Reading a nanobody interface one mutant at a time

The target was a carrier domain-containing protein from Amycolatopsis, with this sequence: MSIDEFLEIVARECGLYLTQDDLRTDFDQLPRWDSFHLLKLLSAFEAATGRPLSATRFLESRSLADLHAQVGTTE

The binder was a nanobody, and the first parent, numbered straight along the chain, was: QVQLVESGGGLVQAGDSLRLSCAASGRTFSDYLDGWFRQALGKEREFVAVIRSSTGETYYTDSVKGRFTISRDNAKNTVYLQMNSLKPEDTAVYYCARILANLREPYSLGLPLVYWGQGTQVTVSS

Predicted starting complex, target first:
Amino acid sequence: MSIDEFLEIVARECGLYLTQDDLRTDFDQLPRWDSFHLLKLLSAFEAATGRPLSATRFLESRSLADLHAQVGTTE
Amino acid sequence: QVQLVESGGGLVQAGDSLRLSCAASGRTFSDYLDGWFRQALGKEREFVAVIRSSTGETYYTDSVKGRFTISRDNAKNTVYLQMNSLKPEDTAVYYCARILANLREPYSLGLPLVYWGQGTQVTVSS
Repeated sequence: MSIDEFLEIVARECGLYLTQDDLRTDFDQLPRWDSFHLLKLLSAFEAATGRPLSATRFLESRSLADLHAQVGTTE
Repeated sequence: QVQLVESGGGLVQAGDSLRLSCAASGRTFSDYLDGWFRQALGKEREFVAVIRSSTGETYYTDSVKGRFTISRDNAKNTVYLQMNSLKPEDTAVYYCARILANLREPYSLGLPLVYWGQGTQVTVSS
């Protein structure tokens, strides 16, 4: 999944219009980010990729870059 | 510390209903998500449903929408999962979880983001 597709899904599901610089920002430093966003994104990315994702790994993620690596991985 | 204790699992037939309960005790937080996750043999733990403590807002994975209902009794500090129209693919160990809503709170206090129960087995035979 491209970075542009990833950020489009984030904007759609969370109402957050973020840039590539925000990908590396830890979630605890990202304004208005909370755990509900993680669960909505988990569901949306499973639908978009057609493959199951690990809820445990999503909940352990520290940044959007961590999420993108999980979604973009062919494995 | 937060303790989560699940109950209500068992063996049922396809089409049956079960109600899971999760009693929480210990440390309280300003806002959190209570939820249910499940893990089938040989698979990753997957999200099922959550409810937000402050608003009562719910969210469900697509495969359970219309069949499962999450609810919370604040006075009892207990979350429930009503599972209707059960299918063999719903067979799993079901885990209750409490997820801190504000990611800054656990980091500033050195606390985990997620607290897990021990799980309860649900088996749905055809």

Every structure and every outcome below was computed, not measured, and any of them could be wrong.

The E57S/V114W mutant was predicted to bind the target less tightly than the parent, so the parent stayed. E57, in CDR2, had rested on the target's F36 and formed a salt bridge with its K40; S57 reached nothing steadily. V114, late in CDR3, had touched the target's L59, and W114 covered L59 and E60. The loss of charge pairing or the bulk of tryptophan may have hurt, but the pair doesn't separate them.

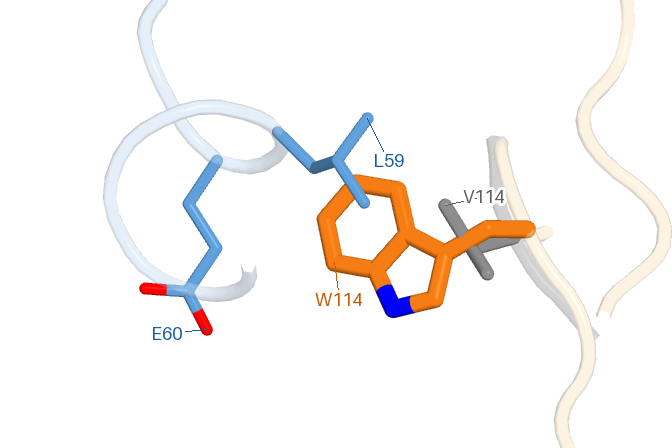
Close-up of V114W near the target's L59 and E60, with the old side chain gray, the new one orange and the target's residues blue. Throughout, dashed lines are the polar contacts of just the one model drawn; a bond that most other predictions lack is treated as absent in the text.

Here was the takeaway for T58S/A101V: predicted binding held steady, and the parent was kept. T58, in CDR2, only grazed the target's F36, and so did S58. A101, in CDR3, had paired backbone to backbone with the target's S35; V101 lost that hydrogen bond and leaned on D34 instead. The new contact may have offset the lost one.

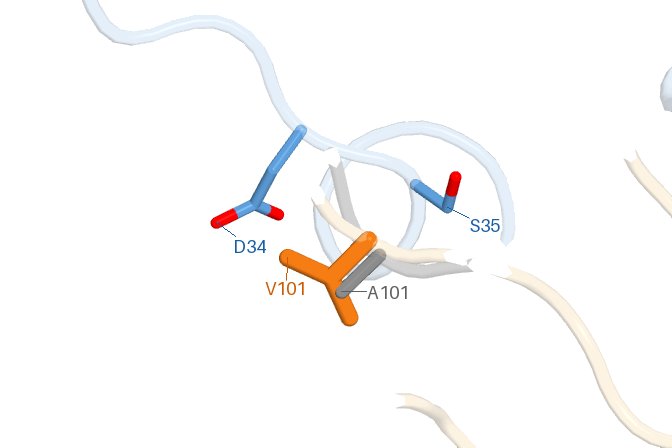
Close-up of A101V with the target's D34 and S35.

The verdict on R52E/Y59F was unchanged predicted binding, and the parent stayed. Both positions are in CDR2. R52 had a salt bridge with the target's D34. E52, with its charge reversed, touched F36 instead. Y59 had lain against the target's F36, K40 and S43; F59 kept all three and added L39. Phenylalanine lacks only tyrosine's hydroxyl, so the similar contacts were no surprise.

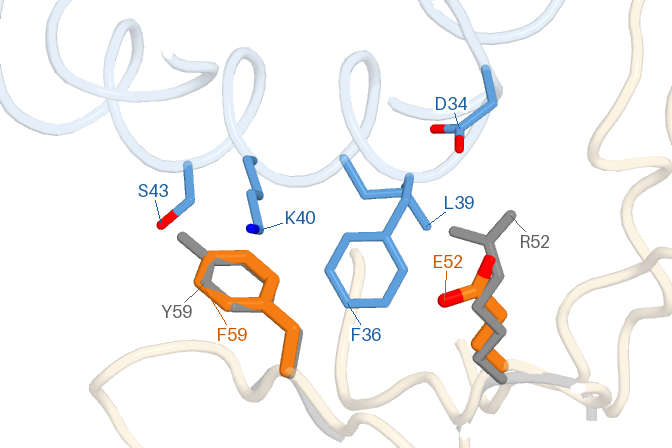
Close-up of Y59F and R52E with the target's D34, F36, L39, K40 and S43.

The R52F/Y59W/Y107F mutant was scored next, and the predicted verdict was inconsequential; the parent stayed. F52 gave up the salt bridge with the target's D34 for contact with F36. W59 kept F36 and K40, gained L39 and dropped S43. In CDR3, Y107 had touched the target's D28 and R62 and hydrogen-bonded to R62; F107 lost that bond but also met F27. Elsewhere, E57 let go of F36 and K40, L33 lost S35, and E44 gained L53. Gains and losses may simply have balanced.

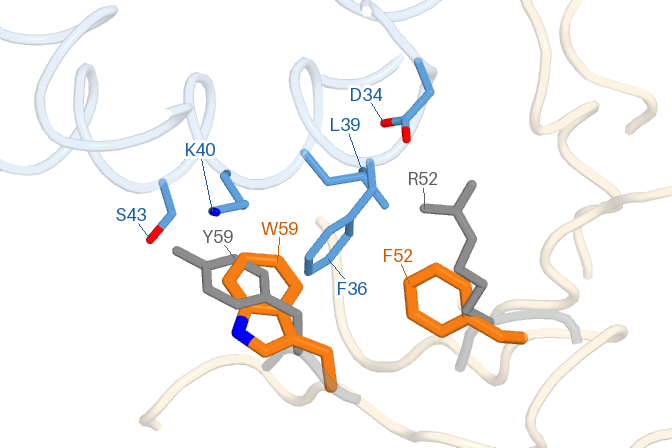
Close-up of Y59W and R52F with the target's D34, F36, L39, K40 and S43.

The Y107R mutant was predicted to bind the target as well as the parent, which was retained. This single edit put a positive charge in CDR3. R107 formed salt bridges with the target's D26 and D28, but it also sat near the like-charged R62, and the binder's W116 lost its contact with L59. The attraction to the acids was probably offset by these costs.

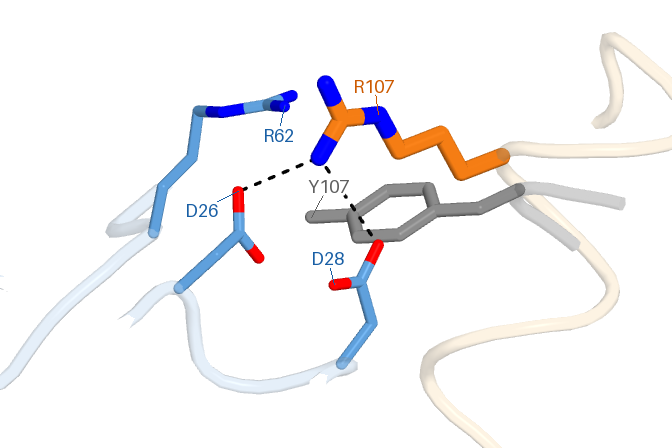
Close-up of Y107R with the target's D26, D28 and R62.

Here was the takeaway for Y59I/R104H/V114M: predicted binding held steady, with no change of parent. I59 kept the target's F36 and K40, gained L39 and lost S43. H104, in CDR3, preserved R104's contact with D28 and its side-chain hydrogen bond to the D28 backbone. M114 still covered L59, as V114 had. F37 lost L39 and L59, and E57 lost its salt bridge with K40, yet the overall prediction didn't move. The contacts alone don't say why.

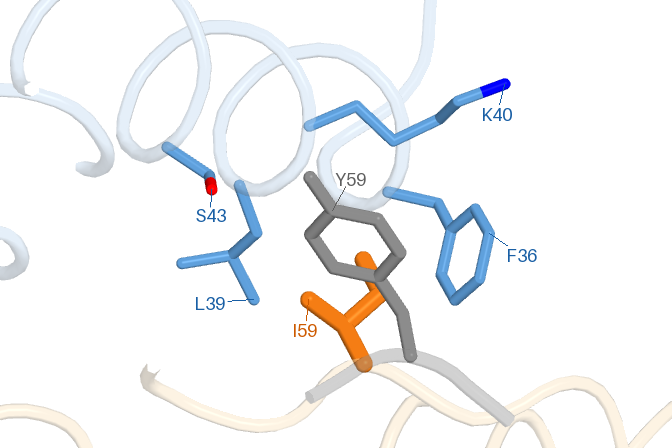
Close-up of Y59I with the target's F36, L39, K40 and S43.

The verdict on L33T was reduced predicted binding, and the parent stayed. L33, in CDR1, had covered the target's S35 and F36. T33 kept only F36, and the neighbouring F47 lost its contact with L39. Threonine is smaller and more polar than leucine, so a weaker greasy contact is the likely reason. As a single edit, this was a fairly clean test.

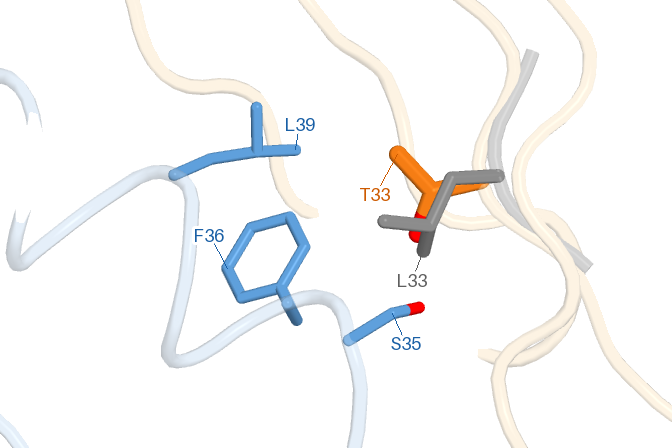
Close-up of L33T with the target's S35, F36 and L39.

The V50A/Y107W mutant was scored, and the predicted verdict was inconsequential; the parent remained. V50, in CDR2, had nestled against the target's F36 and L39, which the smaller A50 only grazed. W107 kept D28 and R62 but lost the hydrogen bond to R62. The backbone pairing between A101 and the target's S35 also disappeared, while I99 gained L39. That new greasy contact may have made up part of the loss.

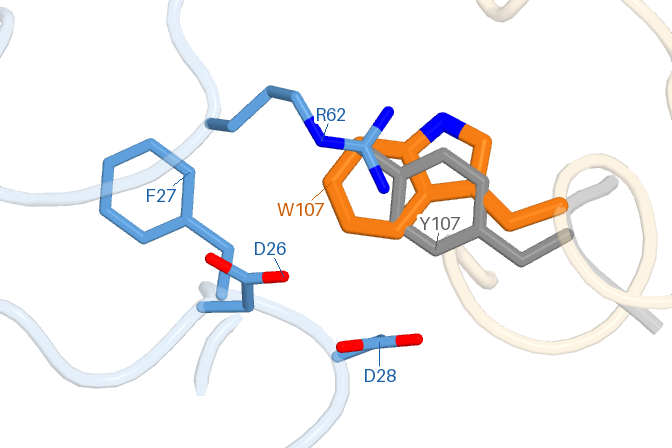
Close-up of Y107W with the target's D26, F27, D28 and R62.

The R52K/E57P/V114R mutant was predicted to bind the target less tightly than the parent, which was kept. The model gave no trustworthy placement for this complex, so the new contacts can't be read. What can be said is that E57P removed a negative charge that had faced the target's K40, and V114R put a charge where a greasy side chain had met L59. Either could have contributed, and nothing here isolates one.

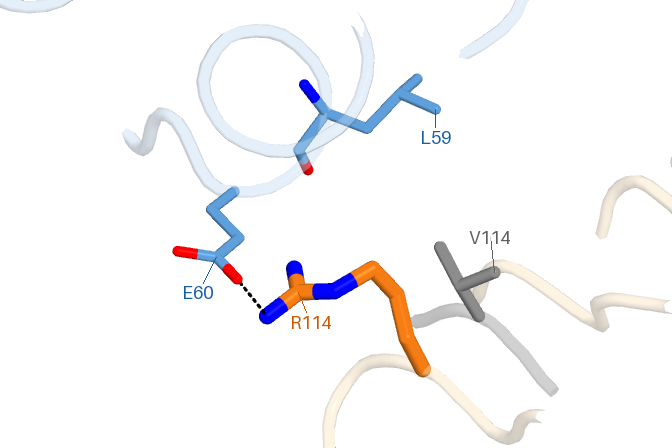
Close-up of V114R with the target's L59 and E60.

Here was the takeaway for Y59A: predicted binding held steady, and the parent stayed. A59 kept only the target's F36, losing K40 and S43. S43 was picked up by others: F47 came to rest on it, and the backbone of Y60 hydrogen-bonded to it. Those replacements may explain why cutting a large aromatic side chain down to a methyl cost so little.

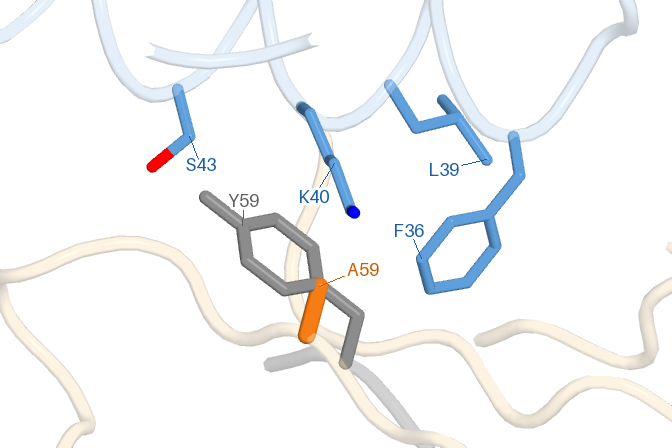
Close-up of Y59A with the target's F36, L39, K40 and S43.

The verdict on E57S/Y107F was unchanged predicted binding, with the parent kept. S57 again had no steady contact, so the salt bridge with the target's K40 was gone. F107 still touched D28 and R62, without the hydrogen bond to R62. Since E57S was tolerated here, V114W looks the likelier culprit in the first mutant, though F107 could have compensated.

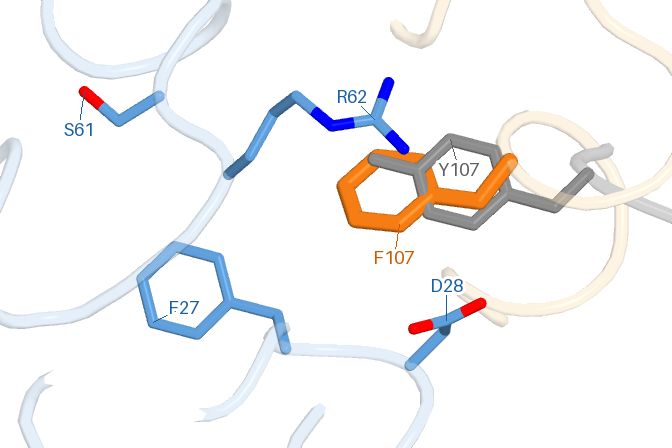
Close-up of Y107F with the target's F27, D28, S61 and R62.

The L33G/Y59H/L103D mutant was scored, and the predicted verdict was inconsequential; the parent stayed. G33 merely brushed the target's F36. H59 kept K40 and hydrogen-bonded to S43. In CDR3, L103 had covered F27, D28 and W33; D103 kept only D28, an acid beside an acid, but hydrogen-bonded to S35. L113 also gained S35. The new polar contacts may have paid for the lost greasy ones.

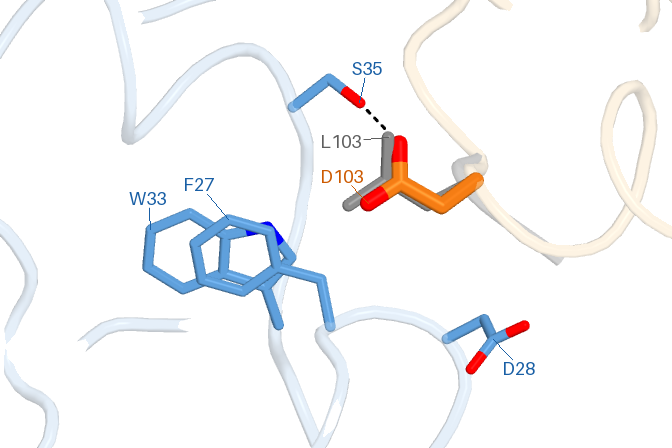
Close-up of L103D with the target's F27, D28, W33 and S35.

The E57Q/I99Q mutant was predicted to bind the target as well as the parent, which was not replaced. Q57 stayed on the target's F36 but, being uncharged, lost the salt bridge with K40. Q99, in CDR3, kept I99's contact with L59 and added S35. A longer polar side chain was apparently acceptable there.

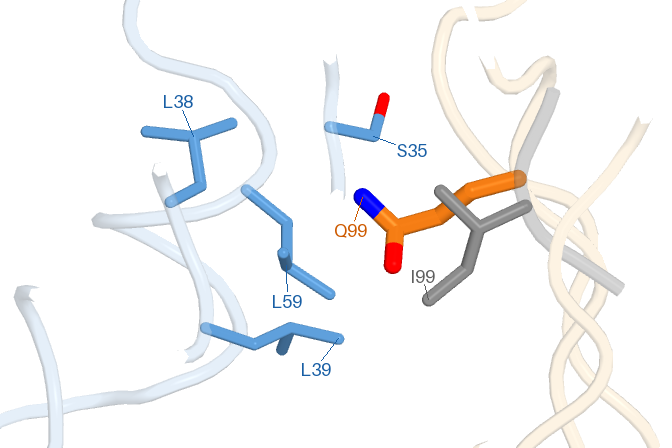
Close-up of I99Q with the target's S35, L38, L39 and L59.

Here was the takeaway for I99V: predicted binding held steady, and the parent stayed. I99 had rested on the target's L59, whereas V99 only skimmed L59 and S35. Valine is just slightly smaller than isoleucine and equally greasy, which fits the small effect.

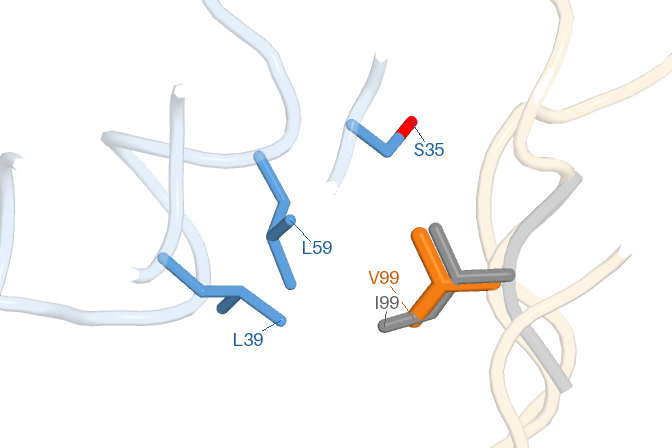
Close-up of I99V with the target's S35, L39 and L59.

The verdict on L33K/E57I was greatly reduced predicted binding, and the parent stayed. No reliable pose was modelled, so new contacts can't be described. L33K replaced a greasy side chain facing the target's S35 and F36 with a charged one, and E57I removed the charge facing K40. The first change is the more suspect, because other mutants lost the K40 salt bridge without penalty, but the two were never separated.

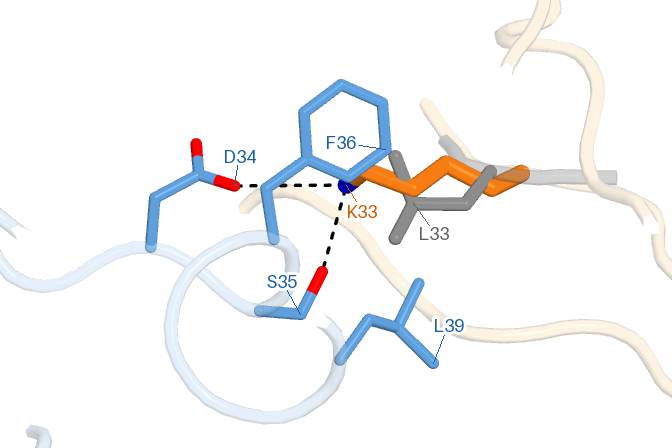
Close-up of L33K with the target's D34, S35, F36 and L39.

The L103Y mutant was scored, and the predicted verdict was strongly beneficial; it became the new parent. L103 had covered the target's F27, D28 and W33. Y103 kept all three and extended to D34 and S35. Tyrosine is larger, aromatic and partly polar, so it probably suited this mixed patch of aromatic and polar residues better. With only one edit, the gain belongs to Y103.

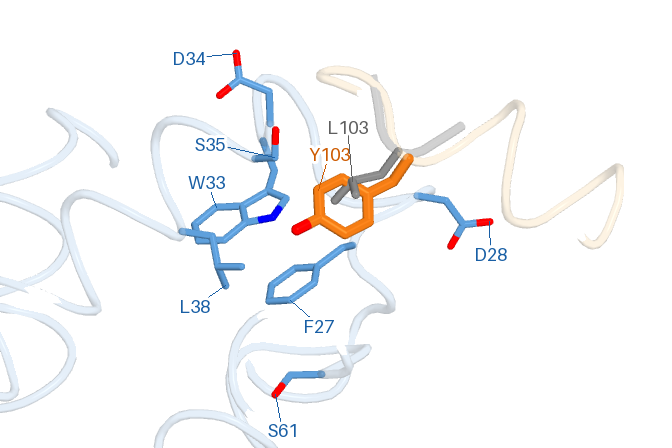
Close-up of L103Y with the target's F27, D28, W33, D34, S35, L38 and S61.

The L100P/Y107F mutant was predicted to bind the target more tightly than the parent, and it took over as parent. Both edits are in CDR3. P100 kept the hydrogen bond from the binder's backbone to the target's S35. Y107 touched only D28 in this parent, while F107 reached D26, F27, D28 and R62. L113 gained E60, and R104 lost D28. The wider contact of F107 is a plausible reason, but proline's share is unknown.

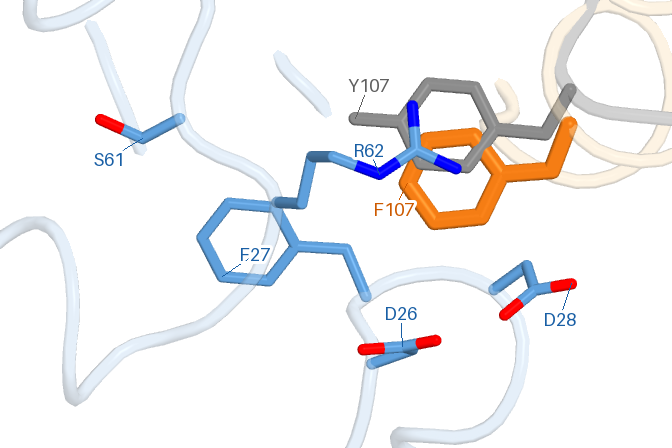
Close-up of Y107F with the target's D26, F27, D28, S61 and R62.

Here was the takeaway for P106Y/S108R/L109G: predicted binding improved, and this mutant became the parent. None of the three CDR3 positions had touched the target steadily before. Y106 now lay on the target's L59, and its side chain hydrogen-bonded to the L59 backbone; R108 and G109 still had no steady contact. F107 left D26, F27 and D28 for E60, and T61 hydrogen-bonded to S43. The binder's E46 came close to the target's own E46, a like-charge pairing. Y106 offers the clearest reason for the gain, though the edits weren't separated.

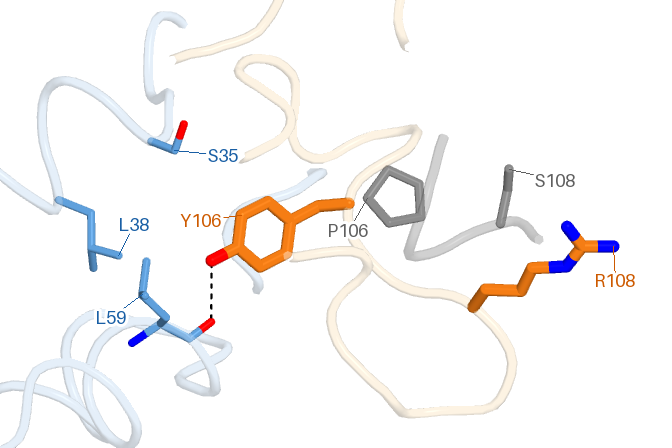
Close-up of P106Y and S108R with the target's S35, L38 and L59.

The verdict on R52P/T58S was reduced predicted binding, so the parent stayed. R52 had held a salt bridge with the target's D34 and touched F36; P52 kept only F36. S58 lost T58's faint contact with F36, E57 also left F36, and T61 lost its bond to S43. Losing the D34 salt bridge is a weak explanation by itself, since R52E and R52F did so in mutants that held steady.

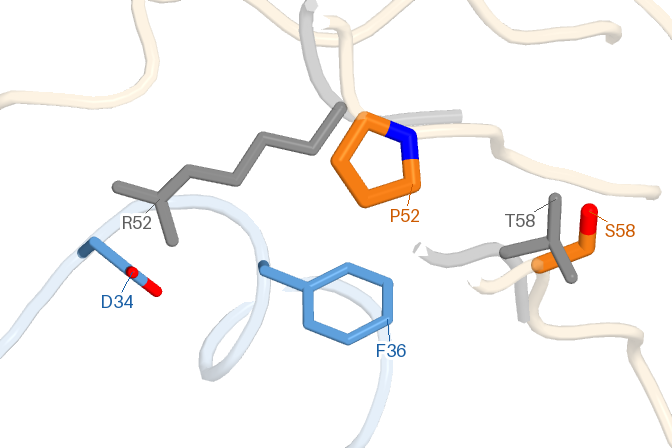
Close-up of R52P and T58S with the target's D34 and F36.

The best design overall was therefore the P106Y/S108R/L109G mutant, which also carried L103Y, L100P and Y107F. It was predicted to bind far better than the starting nanobody. Its sequence was: QVQLVESGGGLVQAGDSLRLSCAASGRTFSDYLDGWFRQALGKEREFVAVIRSSTGETYYTDSVKGRFTISRDNAKNTVYLQMNSLKPEDTAVYYCARIPANYREYFRGGLPLVYWGQGTQVTVSS

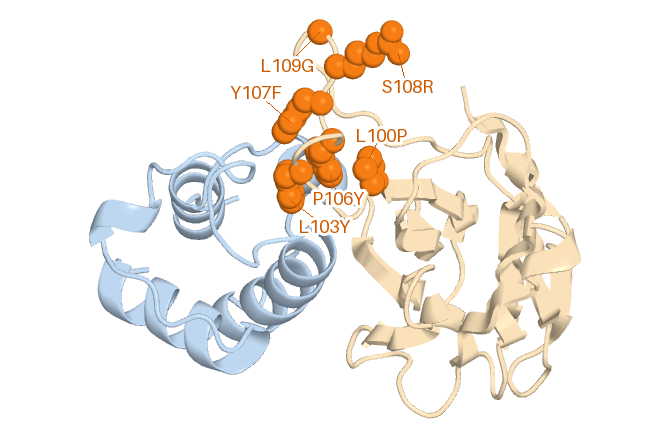
The whole final complex, with the target pale blue, the binder pale orange and the side chains that differ from the start shown as orange spheres.

What does this target want from a binder? The predictions favor a broad CDR3 contact, above all a large aromatic at 103 over the target's F27, W33 and their polar neighbours. Tyrosine at 106, against L59, and phenylalanine at 107 came with further gains, but only in company. Position 107 also accepted arginine and tryptophan without change, so its benefit may depend on the surrounding residues.

At 33, leucine over S35 and F36 is the safer choice: threonine alone weakened predicted binding, and lysine appeared in the worst mutant. Glycine was tolerated, but only alongside two other edits. At 114, a modest greasy side chain facing L59 seems best; valine and methionine served, while tryptophan and arginine appeared in weaker mutants.

Other positions were forgiving. Position 59 accepted aromatic, greasy, small and polar side chains, and 99 accepted valine or glutamine. The salt bridges from E57 to K40 and from R52 to D34 looked dispensable in several mutants, but proline at either position came with weaker predicted binding. The predictions favor spending new edits on wider CDR3 contact, and avoiding a charge at 33 or 114, where greasy contacts are already in place.